# A nanobody against a bacterial DUF3658 domain-containing protein

## Starting design and its pose

The target is a bacterial DUF3658 domain-containing protein, possibly just one domain of it, and the binder is a 113-residue nanobody. All structures and binding changes here come from computation, and none has been observed in an experiment.

Target sequence: MLLLDDWDELSASPDEEETALAMSLGAAALDSIDATLLKHARHQWQKAARVVLDAVEAGGFPLSDETRVRVHVRRLIVLAESGALESKGNLRKPRSSEVRLSEHGVAT

Starting design: EVQLVESGGGVVQPGGSLRLSCVASRILFDDNVMAWYRQTPGNQRDWLATIFGSGRTYYADSVKGRFTVSRDNAKNTVYLQMNSLRPEDTALYYCRDLVNNYWGQGTLVTVSS

Folding the sequences together gives this model.
Amino acid sequence: MLLLDDWDELSASPDEEETALAMSLGAAALDSIDATLLKHARHQWQKAARVVLDAVEAGGFPLSDETRVRVHVRRLIVLAESGALESKGNLRKPRSSEVRLSEHGVAT
Amino acid sequence: EVQLVESGGGVVQPGGSLRLSCVASRILFDDNVMAWYRQTPGNQRDWLATIFGSGRTYYADSVKGRFTVSRDNAKNTVYLQMNSLRPEDTALYYCRDLVNNYWGQGTLVTVSS
């Protein structure tokens, strides 16, 4: 499974491994991940997994780096809750949920 | 333990202004994405505004142009400047850490003549 198994979902809160990676990356790298996710989002609905995969590949990371993939999924969820993206379905299951750019995320 | 404490709520007349503060405990603030919500009785919390560590912001349409979110990382504080307040802005206002899913206790804003 490239992201998560069909029965597994991202935890509601970060676990120790995800938190450690996010802390080691720091705010600037997390901002870069956010920008890359937004760059691959569109105004039409698309699978959340597609956006994550495109962003991971654009960042030059192997898709087998599961912790880094989880950090990207976490950031996608944060973007959806922040108003930058709209979502439908459970984003903790990115293969069965969708996102799109929101009108809220156009202004800064 | 991480805590978020809102303050600055109160009673204000329509058309008035108010500045809310949210003080975060240490450490999580540098990497955190912070948001403001509000809640009226019997309703879900409504998202209002978000600020990223970089200073990037997003606003709900209902408050865009009237509310401004800002942050002072040296003080571990996020602000919500509320201008041109209307009676429908009366609510309990919460700050939230979107990354770690922590909520403050809320601060009450009443807009009434």

Numbering runs sequentially along each chain, not by an antibody scheme.

The nanobody sits against a target helix carrying V78, L79, E81 and S82. From the binder's CDR1, V33 rests on V78. Framework W47 and CDR2 T50 both pack on S82 and hydrogen-bond to its backbone, and W47 also touches G83. Further along CDR2, F52 covers L79 and S82, while Y58 lies on A84. In CDR3, R96 forms a salt bridge with E81, and L98 packs against E81 and S82.

Each round makes one edit to the best design so far and is compared with that design.

## CDR2 and CDR3 against the target helix

Round 1 is L98F. For this variant, binding to the target probably deteriorates sharply. The binder's leucine lies against target E81 and S82, but with phenylalanine the complex has no reliable pose. A rigid ring may be too bulky for this spot.

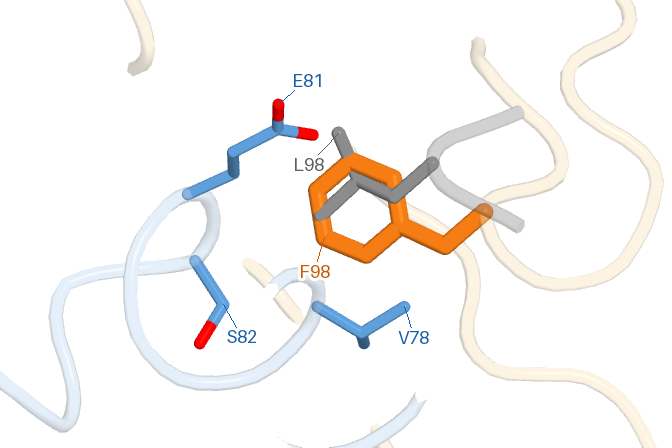
L98F beside target V78, E81 and S82, with the old side chain in gray, the new one in orange and target residues in blue. Only one of the repeated predictions is pictured each time, with dashes for its possible hydrogen bonds; the text follows the consensus of the predictions, so the two can differ.

Round 2 is F52M. Adding it to the binder should make binding much weaker. The CDR2 phenylalanine covers target L79 and S82, whereas the methionine variant cannot be placed with confidence. Methionine is also hydrophobic, but its flexible chain may be a poor substitute for a flat ring.

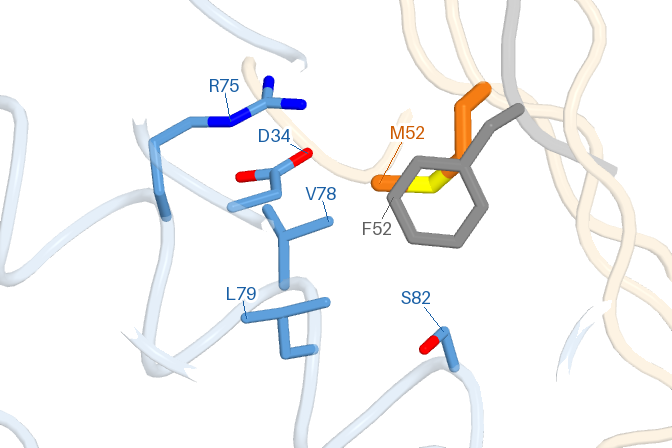
F52M with target D34, R75, V78, L79 and S82.

Round 3 scores L98A, and the predicted verdict is strongly detrimental. No dependable pose replaces the leucine's packing on target E81 and S82. A lone methyl group probably falls short of the helix, so shrinking this side chain does no better than adding a ring.

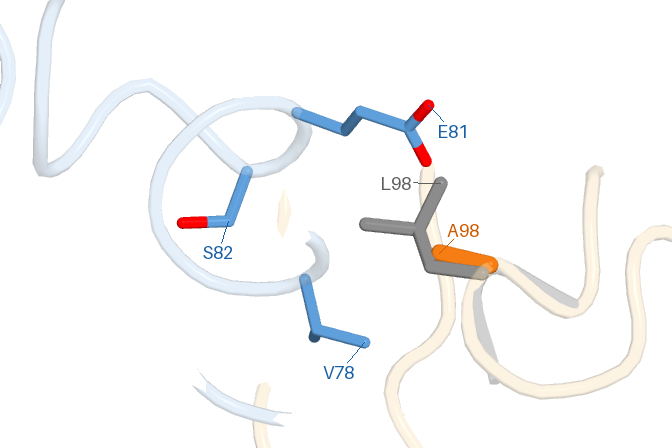
L98A overlaid on the earlier design's pose, with target V78, E81 and S82.

Round 4 is F52L, for which binding probably falls steeply. The ring that rests on target L79 and S82 gives way to a shorter, branched group, and the pose becomes uncertain. Together with methionine, this suggests that binder position 52 needs aromatic shape as well as hydrophobicity.

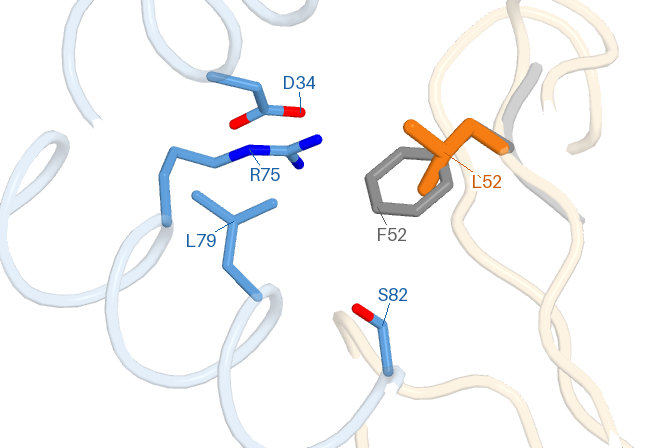
L52 of the F52L variant, set on the earlier pose near target D34, R75, L79 and S82.

Round 5 is Y58H, which should weaken binding considerably. The CDR2 tyrosine packs on target A84, and histidine yields no trustworthy arrangement. The smaller, more polar ring may give up that packing without offering anything in exchange.

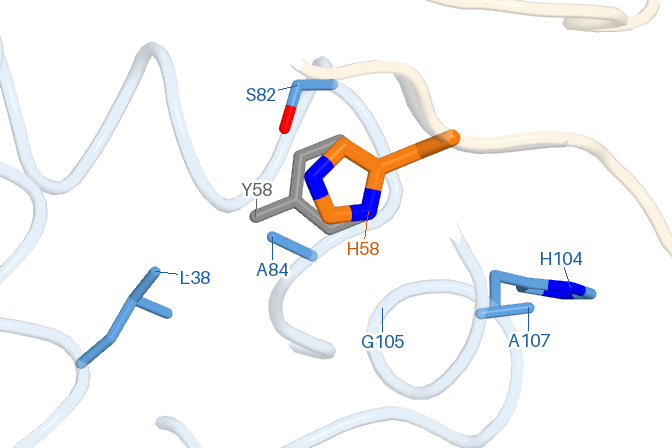
Y58H overlaid on the earlier pose, with target L38, S82, A84, H104, G105 and A107.

Round 6 scores L98K, predicted to be detrimental. Lysine could in principle pair with target E81, which the leucine touches, but no convincing pose emerges. Binder R96 already partners that glutamate, and a second positive charge may be a poor trade for nonpolar packing.

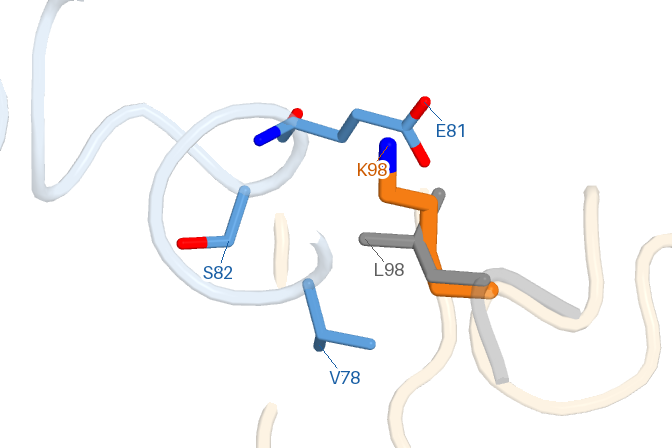
L98K placed on the earlier pose beside target V78, E81 and S82.

Round 7 is R96H, and binding probably deteriorates a great deal. The CDR3 arginine makes a salt bridge with target E81, while the histidine variant has no settled position on the target. Histidine is shorter and mostly uncharged at neutral pH, so it is unlikely to sustain that pairing.

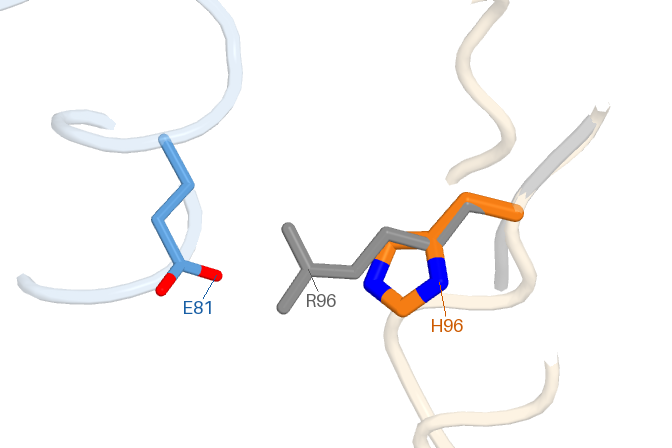
R96H overlaid on the earlier pose, with target E81.

## CDR loops and the interface margins

Round 8 is N100D. Adding it should make binding far weaker. This CDR3 asparagine only grazes target S13 and P14, yet aspartate leaves the pose in doubt. Such light contact does not explain so large a loss, though the acidic residues flanking this target loop might repel a new negative charge.

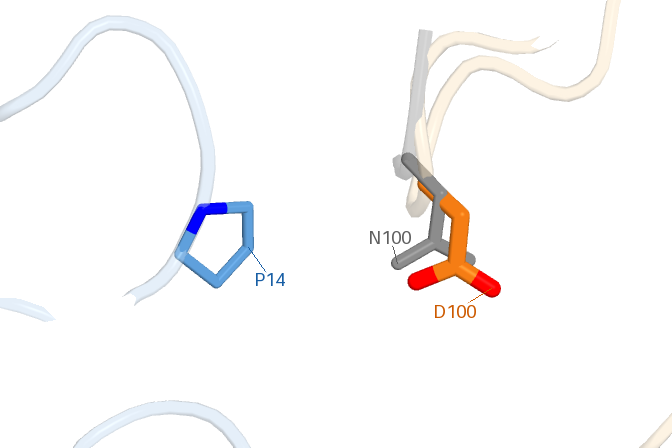
N100D set on the earlier pose beside target P14.

Round 9 scores D31H in the binder's CDR1, and the predicted verdict is strongly beneficial. The aspartate merely brushes target G26, A27 and R75. Histidine packs on target L30, and a backbone hydrogen bond links it to R75. A mostly neutral ring plausibly suits this largely nonpolar patch better than a carboxylate, which prefers to stay in water. D31H is the first edit carried forward.

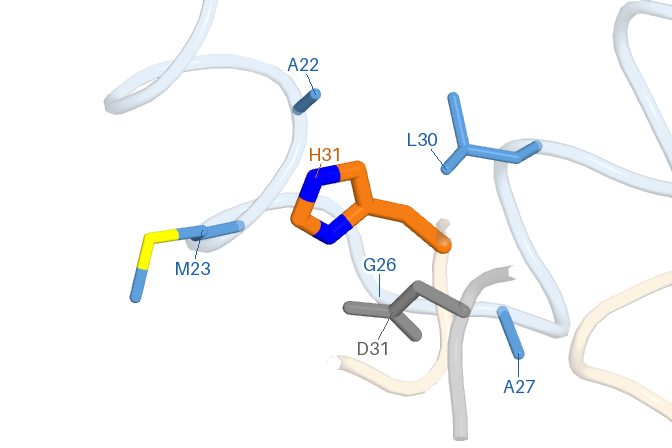
Binder edit D31H with target A22, M23, G26, A27 and L30.

Round 10 is T50S, for which binding probably improves. In the best design so far, the CDR2 threonine still packs on target S82 but lacks the hydrogen bond it had at the start. Serine keeps the packing and restores the bond to the S82 backbone, perhaps because dropping a methyl group lets the hydroxyl turn more freely.

Other contacts shift too. Binder L28 takes over from F29 on target M23, binder H31 reaches A27, and Y58 reaches G83, while F52 loses touch with V78. The gain may therefore reflect a wider resettling. T50S is kept alongside D31H.

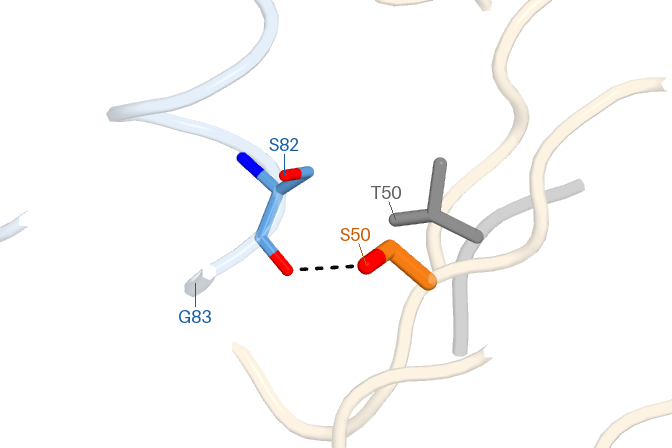
T50S with target S82 and G83.

Round 11 is N101V, which should make binding weaker. The CDR3 asparagine lightly touches target A12 and S13, and valine holds no steady contact at all. A polar amide may suit this exposed loop because it can hydrogen-bond to backbone, which a valine side chain cannot do.

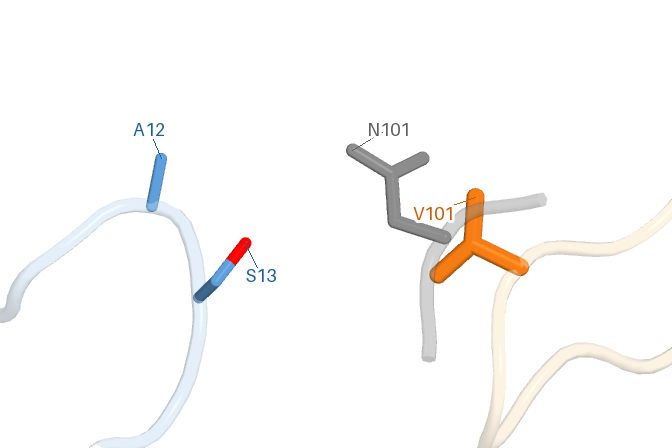
N101V with target A12 and S13.

## CDR3 on the helix face

Round 12 scores L98Y, with a large predicted loss of binding. The binder's leucine now packs on target V78 as well as E81 and S82, and tyrosine gives no reliable pose. As with phenylalanine, the ring probably fits badly, and a hydroxyl does not rescue it.

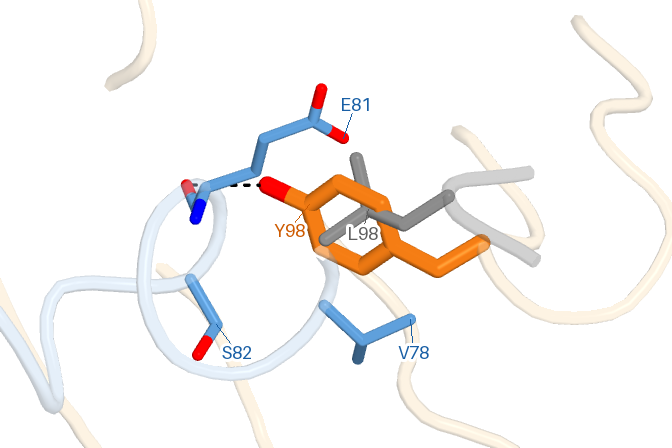
L98Y with target V78, E81 and S82.

Round 13 is L98K, now in the design carrying D31H and T50S. Binding probably deteriorates sharply. The leucine's contacts with target V78, E81 and S82 give way to an uncertain pose. Lysine loses in both backgrounds, suggesting that a nearby glutamate is not reason enough to put a charge here.

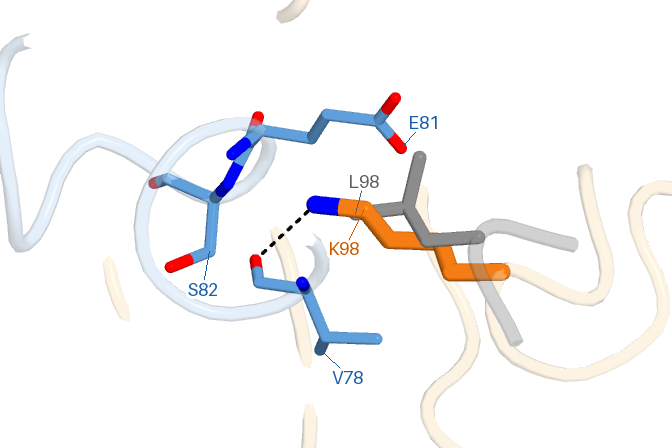
L98K with target V78, E81 and S82.

Round 14 is L98W. Adding it should weaken binding greatly. Where leucine fits against target V78, E81 and S82, tryptophan produces no credible complex. Its double ring likely aggravates the crowding inferred for the other aromatics.

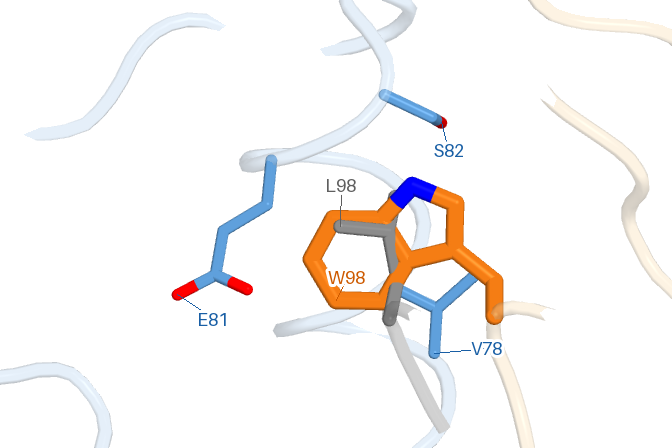
L98W with target V78, E81 and S82.

## CDR2 and CDR3 around the target helices

Round 15 scores Y58T, and the predicted verdict is beneficial. By now the binder's tyrosine spreads over target G83, A84, G105 and V106. Threonine gives up that packing and hydrogen-bonds to the backbone of S82. A short hydroxyl side chain may reach the helix end in a way that neither tyrosine nor histidine can, although histidine was tried in an earlier background.

CDR1 also rearranges. Binder F29 replaces L28 on target M23, D30 settles on A27, and H31 moves from A27 and L30 to A22. The new hydrogen bond may thus be only part of the gain. Y58T joins D31H and T50S.

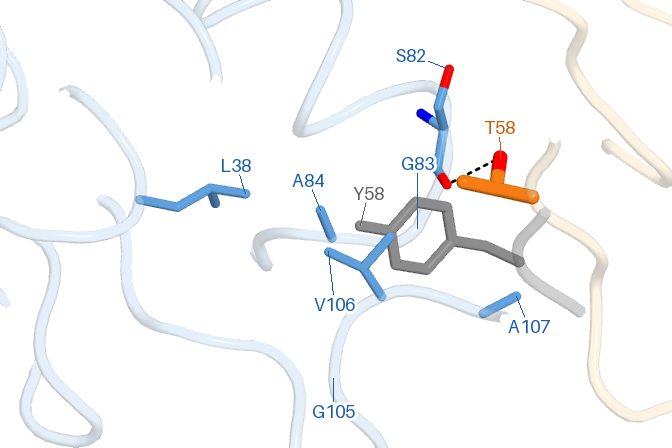
Y58T with target L38, S82, G83, A84, G105, V106 and A107.

Round 16 is S54N, for which binding probably declines. The CDR2 serine hydrogen-bonds to target D31, and asparagine keeps that bond while adding packing. Binder F52 gains contact with target L79, N100 gains a backbone hydrogen bond with S13, and R56 moves away from the like charge of target R75. However, binder S50 loses its bond to S82, and V99 leaves P14. The larger side chain may nudge the binder off these contacts, but the mixed changes do not settle the cause.

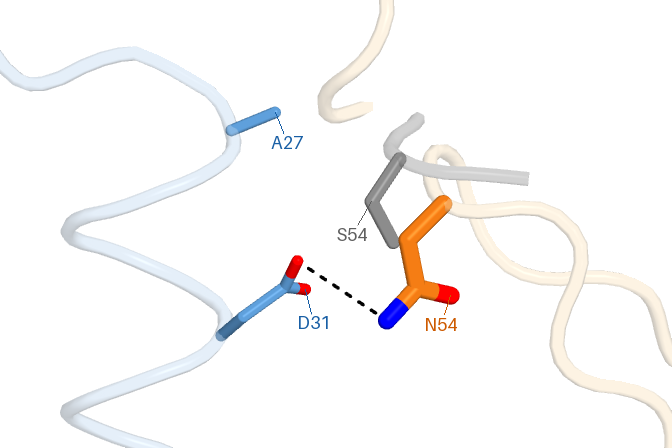
S54N with target A27 and D31.

Round 17 is L98P, which should make binding much weaker. The binder's leucine at this stage packs on target V78, and the proline variant has no dependable pose. Proline offers less reach and constrains the backbone, which may distort CDR3.

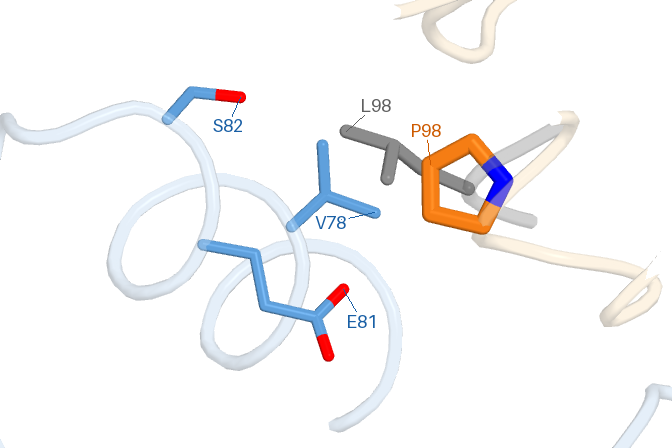
L98P overlaid on the earlier pose, with target V78, E81 and S82.

## The resulting interface

The best design overall carries D31H, T50S and Y58T. It is predicted to bind far better than the starting design, and its modelled interface is confident.

Final design: EVQLVESGGGVVQPGGSLRLSCVASRILFDHNVMAWYRQTPGNQRDWLASIFGSGRTTYADSVKGRFTVSRDNAKNTVYLQMNSLRPEDTALYYCRDLVNNYWGQGTLVTVSS

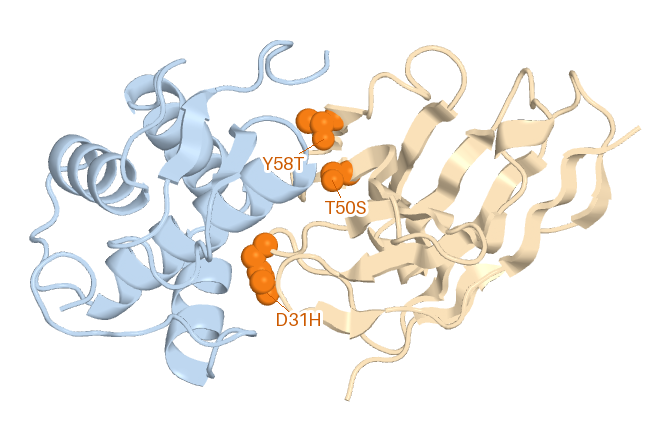
The final complex, with the target in pale blue, the binder in pale orange and side chains that differ from the start as orange spheres.

The predictions favor a close fit to the target helix from V78 to S82. Binder V33, F52 and L98 pack on V78, W47 covers S82 and G83, and R96 pairs with E81. Small hydroxyl side chains suit binder positions 50 and 58, where serine and threonine both hydrogen-bond to S82.

Around this core, the models prefer histidine to aspartate at binder position 31, where it joins F29 and D30 on the target's A22, M23 and A27 patch. Binder S54 bonds to target D31, and R56 forms salt bridges with target D31 and D34, despite lying near R75. Binder D61 bonds to H104, V99 and N100 rest on P14, and N101 bonds to the backbone of A12. Several of these positions, including 33, 47 and 56, were never varied.

The predictions argue most consistently against replacing L98, where aromatics, alanine, lysine and proline all lose. They also disfavor swapping the F52 ring for methionine or leucine, histidine at 58 or 96, asparagine at 54, aspartate at 100 and valine at 101.